Designing a minibinder against a phage tail protein

The target is a phage tail protein, or possibly one domain of it. Its site is a mostly helical surface that includes a short loop.

Target sequence: MKKNECTSLKTALLTPQPVVSEAVLLGTPVWLRRMTAAELIGHEEAMAAAQVEGDPRKASEISIQIIIDSLVQPDGTLIPVEDKPTAAELLAVHDNVVLLEAVGIVKRHAIGRLEDAEKN

Starting binder, 75 residues: GDEDRRTLAYLKQIADDHGFKDPALLEGLDKLERGEAVTEAERKALKFFAAYVAIFDKELAEAFERIIERNDAAH

Folding the sequences together gives this model.
Amino acid sequence: MKKNECTSLKTALLTPQPVVSEAVLLGTPVWLRRMTAAELIGHEEAMAAAQVEGDPRKASEISIQIIIDSLVQPDGTLIPVEDKPTAAELLAVHDNVVLLEAVGIVKRHAIGRLEDAEKN
Amino acid sequence: GDEDRRTLAYLKQIADDHGFKDPALLEGLDKLERGEAVTEAERKALKFFAAYVAIFDKELAEAFERIIERNDAAH
């Protein structure tokens, strides 16, 4: 049995502290994580592709999936997929205005803009 | 009018909040607000956004489409 009293620089750089924000989403208090750079790039590419394809339903699914992917437990650990709603379930039970606004809330909490940091 | 201005302000908020970064869309929304003619590229972007909004809010999308149509008729 070994104690790990030393963390390599590589390990330290690959093990960031979670950034978790509390919000009220669809009438429910939730905890939201920030997306990684790879996730943000993937999302931007998917949205651009949906626009080039002229596929607004795909664009809406991408937006709703960001809600689901951003949900975490208060300590920043992932929520098991079976304990989260699907995009289809959210579309089926919420009125459209509430869901439209929920996407915006999650973007502000989950993405973390440099513009907001510079205002401080 | 006043109703169109409020509708366009809300649509600009949605575009920003939902990550629509397309300059043709953003300029198109600004031009509609100012009553200016939109380019073909801007019109295409506006029509795509209207179809996206229609998934969430059909009444808002219809109001938006009427604004686009009135702008086209005026120019």

All structures and binding effects here are inferred by computation, not measured. Each step mutates the best binder so far, called the parent sequence, and is compared with it.

At the start, binder helix 3 lays F48, A51, Y52, I55 and F56 along the target from A50 to I64, with F56 also reaching target N96, L99 and L100. Binder helix 1 meets the target around L100 and G104, and the following loop touches target E44, M47 and Q51.

Step 1 combines E27S, F56E and D57V, and is expected to hurt greatly. Binder F56 sits against target S60, I64, L99 and L100, while the other two positions make little or no contact. The variant has no reliable binding mode, plausibly because a carboxylate suits that greasy patch poorly.

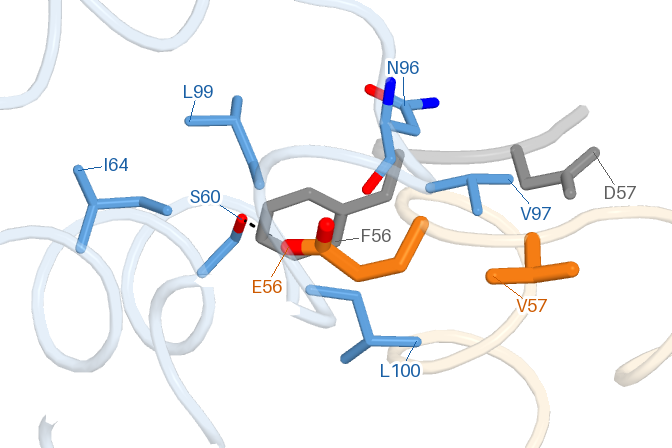
F56E and D57V near target I64, N96 and L100, with old side chains gray, new ones orange and target residues blue. Dashes in these pictures mark polar contacts in a single prediction; the discussion ignores those that don't recur across predictions.

In step 2, D17Q, F48Y and A50R are predicted to be beneficial. Binder Y48 keeps the ring's contacts around the target's G54 loop and adds a hydrogen bond to the backbone of target Q51, a possible source of the gain. Binder Q17 stays against target G104 but loses the salt bridge to target R108, and binder R50 finds no lasting partner. All three enter the parent sequence.

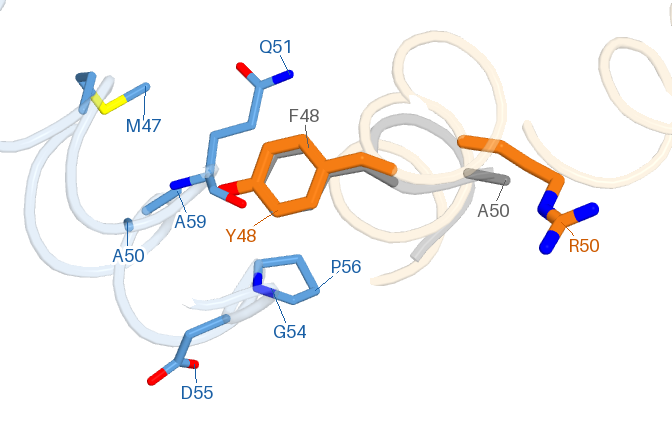
F48Y and A50R, with target Q51, G54 and P56.

Step 3 tries F20W, I55N and F56I, a set predicted to be strongly deleterious. In the parent sequence, F20 rests on target M47 and I55 on target P56, R57 and S60. Reshaping these hydrophobic contacts along with binder F56 leaves no convincing complex.

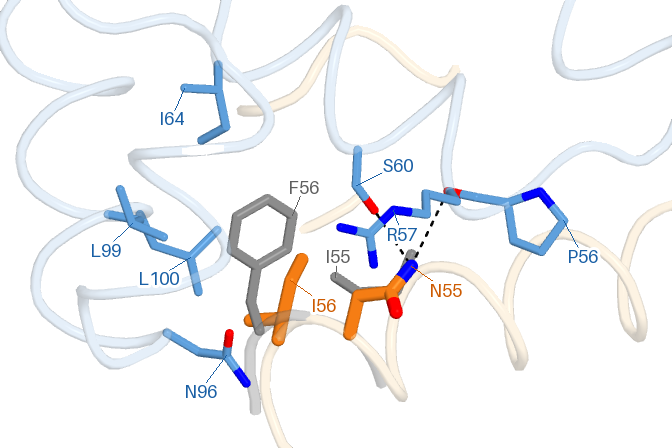
I55N and F56I beside target P56, S60 and L100.

Y52F with F56L, in step 4, is expected to hurt badly. Binder Y52 loses the hydroxyl that hydrogen bonds to target S63, and position 56 loses its ring. The model cannot place the variant reliably, suggesting that hydrophobicity alone is not enough for this pair.

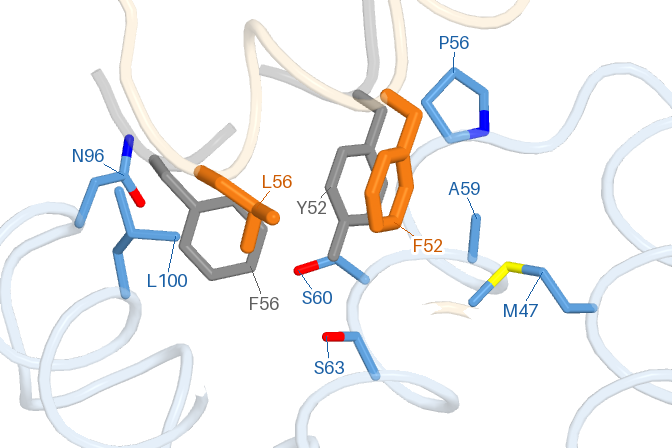
Y52F and F56L near target S60, S63 and L100.

Step 5 brings D16H, D22N and F56W, and the predicted effect is severely deleterious, with no clear docking. Histidine gives up the charge that pairs with target R113, asparagine alters a hydrogen bond partner of target Q51, and tryptophan may be too bulky beside target I64.

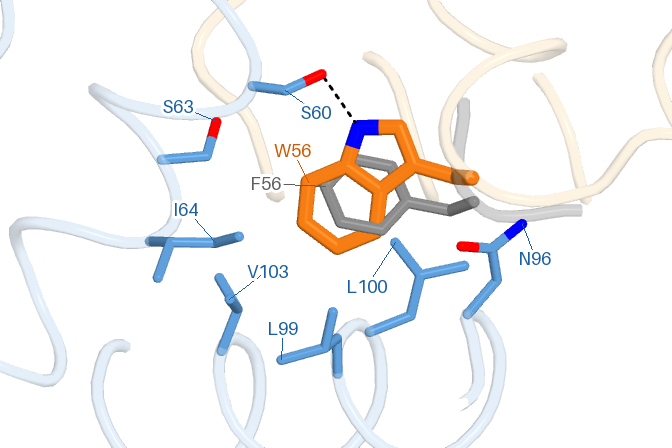
F56W among target I64, L99 and L100.

For step 6, Q17Y, Y48A and Y52M are expected to hurt a great deal. Two binder rings that cover the target from A50 to S63 disappear, while a new one replaces the glutamine beside target G104. Lost packing may be why no stable arrangement emerges.

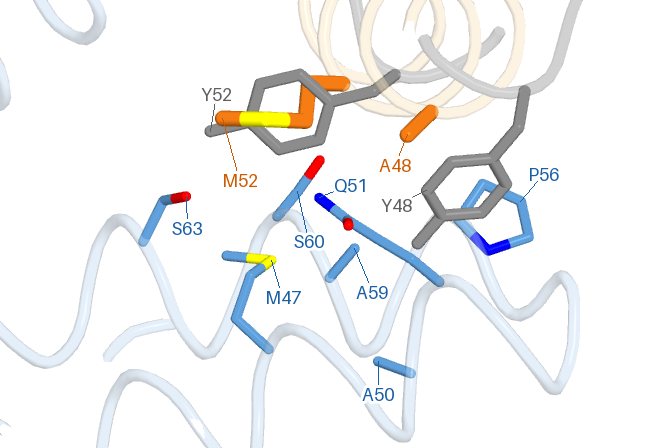
Y48A and Y52M with target Q51, P56 and S63.

Step 7, with I14L, K21Y and A51Q, is predicted to be highly deleterious. The original residues touch target L100, E44 and P56, respectively. Glutamine may not fit where alanine meets the proline, though without a trustworthy complex this is a guess.

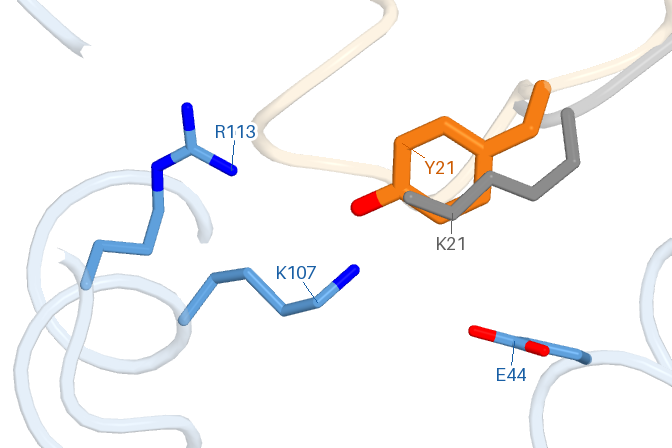
K21Y overlaid on the parent's pose, near target E44, K107 and R113.

Y10W, A45S and Y48E make up step 8 and are expected to hurt sharply. Binder Y10 and A45 only graze the target, whereas Y48 lies broadly across its loop. Trading that ring for a charge near target D55 seems the likeliest reason the binding mode becomes uncertain.

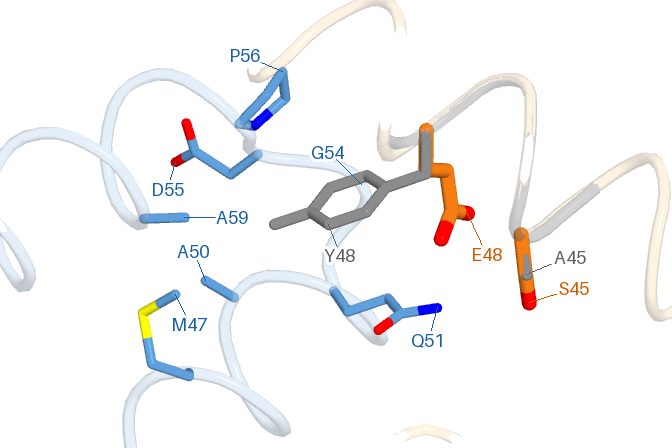
Y48E and A45S overlaid on the parent's pose, by target Q51, D55 and P56.

In step 9, F20W, A45G and F56Y are predicted to be very deleterious, and the binder finds no definite position. The rings facing target M47 and I64 both grow, and glycine may loosen binder helix 3. Any of these could be responsible.

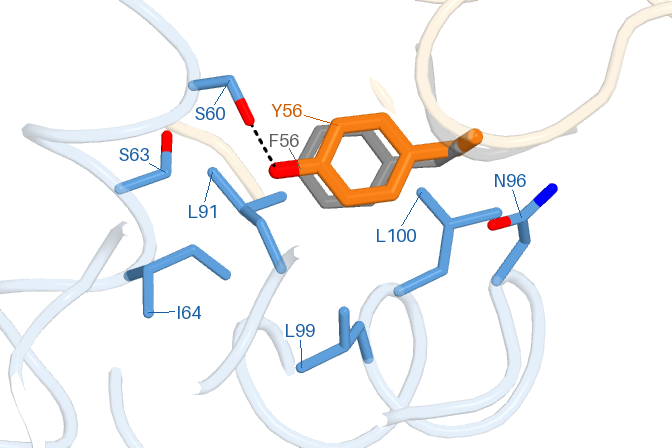
F56Y beside target I64, L91 and L99.

Step 10 introduces F20Y, D22M and A45V, which are expected to hurt heavily. Methionine cannot reproduce binder D22's hydrogen bond to target Q51, valine adds bulk near that same residue, and the ring on target M47 gains a hydroxyl. No dependable complex is available to separate these effects.

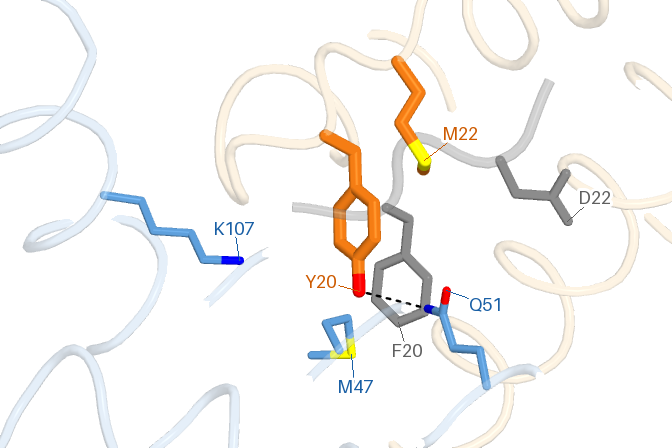
F20Y and D22M with target M47, Q51 and K107.

With H18M, R70K and A74R, step 11 is expected to help. Binder M18 gives up histidine's hydrogen bond to the target L100 backbone but still touches target L100 and V103, and now meets target S63 through both packing and a backbone hydrogen bond. Positions 70 and 74 make no steady contact, so the flexible methionine is the likeliest contributor. Elsewhere, the backbone of binder D16 bonds to target K107, binder F56 shifts from target L100 toward L91 and N96, and binder Y48 loses its bond to target Q51. All three mutations are carried forward.

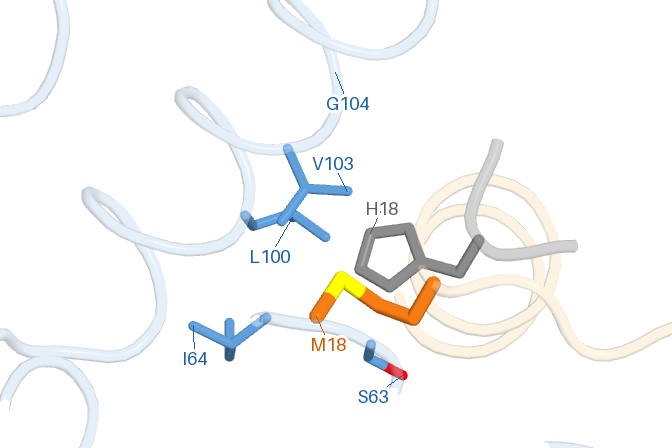
H18M among target S63, L100 and V103.

Step 12 tests A51S, Y52R and F56K, predicted to be strongly deleterious. The contact with target P56 turns polar, and positive charges replace the rings on either side of target S60. Binder helix 3 probably loses too much nonpolar surface, and its placement becomes unreliable.

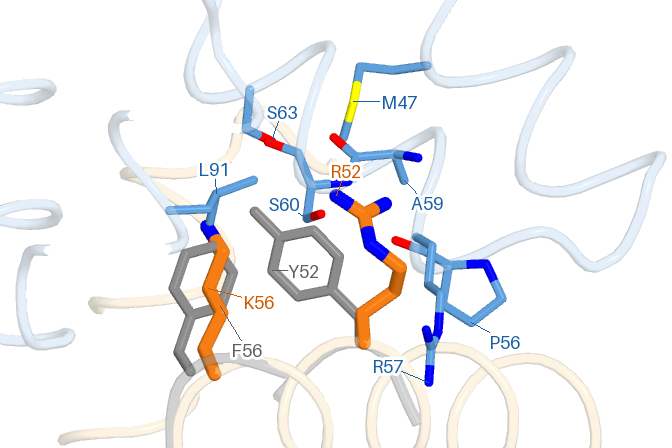
Y52R and F56K overlaid on the parent's pose, near target R57, S60 and L91.

I14A, A51I and I55Q, in step 13, are expected to hurt severely, leaving no credible complex. Binder I14 only brushes target L100 by now, but binder A51 and I55 both press on target P56. Crowding one and making the other polar could spoil that fit.

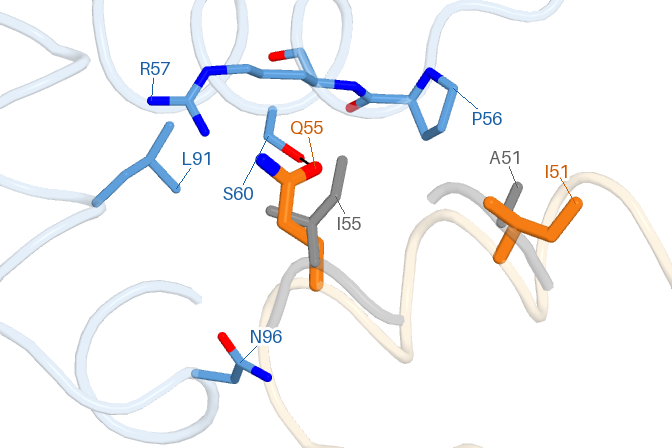
I55Q and A51I around target P56, R57 and S60.

Step 14 pairs Y10A with I55N and is predicted to be deleterious. Binder N55 swaps isoleucine's packing for hydrogen bonds to target S60 and the P56 backbone, while binder Y10's light contacts vanish. Binder D16 loses its bond to target K107 and binder M18 leaves target S63, although binder Y48 and F56 regain the contacts lost in step 11. The new hydrogen bonds apparently fail to repay the losses.

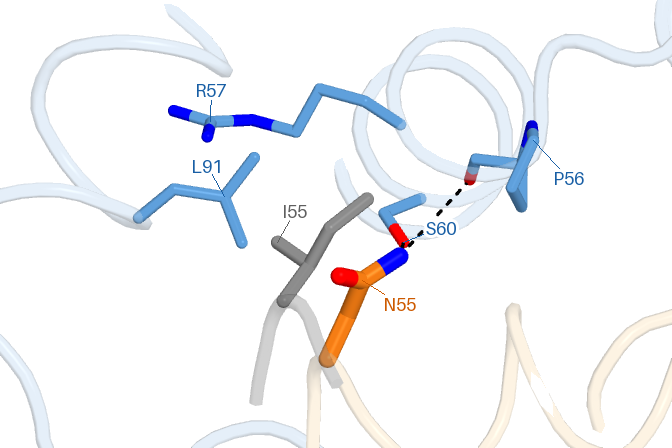
I55N next to target P56, R57 and S60.

In step 15, I14F and D57A are predicted to be beneficial. The larger binder F14 settles against target L100, which isoleucine scarcely reached, while binder A57 gives up a hydrogen bond to target N96. Better hydrophobic coverage plausibly explains the gain, though neither mutation is tested alone. Both join the parent sequence.

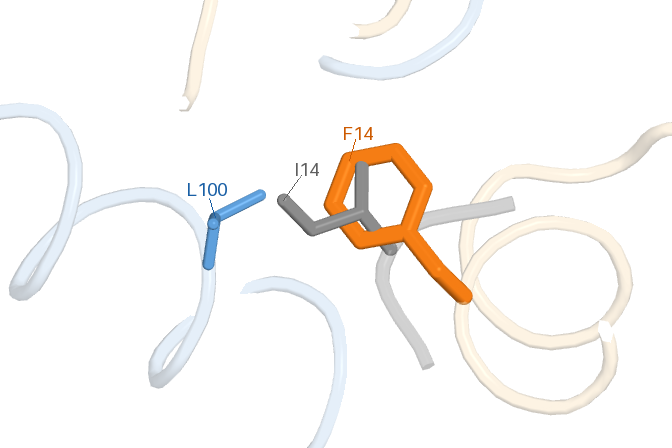
I14F beside target L100.

Step 16 makes K21E and Y48R, which are expected to hurt greatly. Binder K21 lies against target E44, so glutamate would bring like charges together, and arginine removes the ring covering target G54 to P56. The model reaches no firm binding mode.

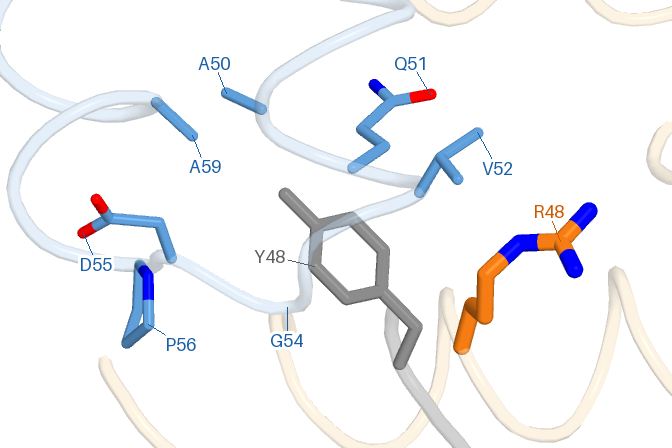
Y48R near target Q51, D55 and P56.

K21E with Y52D, in step 17, is predicted to be highly deleterious, again without a reliable complex. Besides the possible repulsion from target E44, a short, charged aspartate is unlikely to cover target A59 and S60 or reach target S63 as tyrosine does.

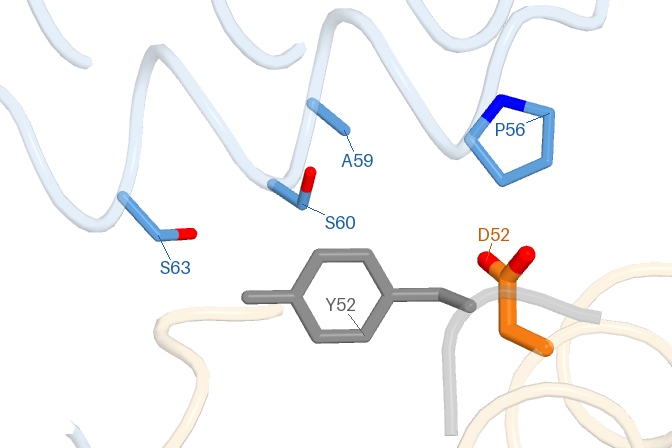
Y52D overlaid on the parent's pose, with target A59, S60 and S63.

The best design comes from step 15 and carries I14F, D17Q, H18M, F48Y, A50R, D57A, R70K and A74R. Together they are expected to help greatly relative to the start, and the interface is modelled with confidence.

Final binder: GDEDRRTLAYLKQFADQMGFKDPALLEGLDKLERGEAVTEAERKALKYFRAYVAIFAKELAEAFERIIEKNDARH

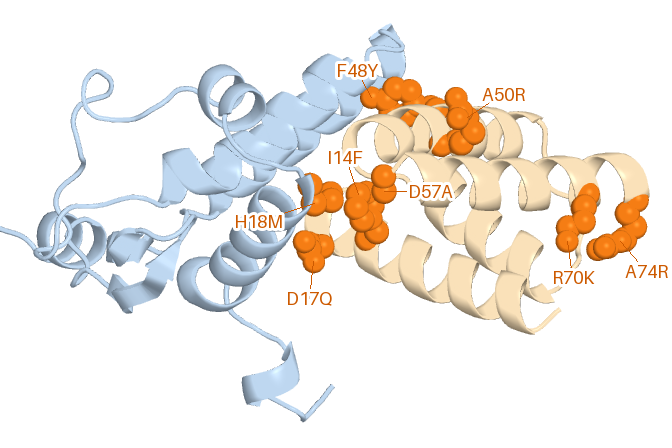
The final complex, with the target pale blue, the binder pale orange and mutated side chains as orange spheres.

For this target, the predictions favor a largely nonpolar face on binder helix 3: an aromatic ring at 48 over the target loop, alanine at 51 and isoleucine at 55 against target P56, tyrosine at 52 bonding to target S63, and phenylalanine at 56 between target I64, L91 and L100. On binder helix 1, they favor phenylalanine at 14 and methionine at 18 around target L100. In the binder loop, they favor keeping F20, K21 and D22 opposite target M47, E44 and Q51.

They disfavor charges at binder 48, 52 or 56, polar residues at 55, bulk at 51 and an acid at 21. Even variants with conservative replacements for binder F20 or F56 fare poorly. Since every mutation comes with others, these preferences for individual positions remain inferences.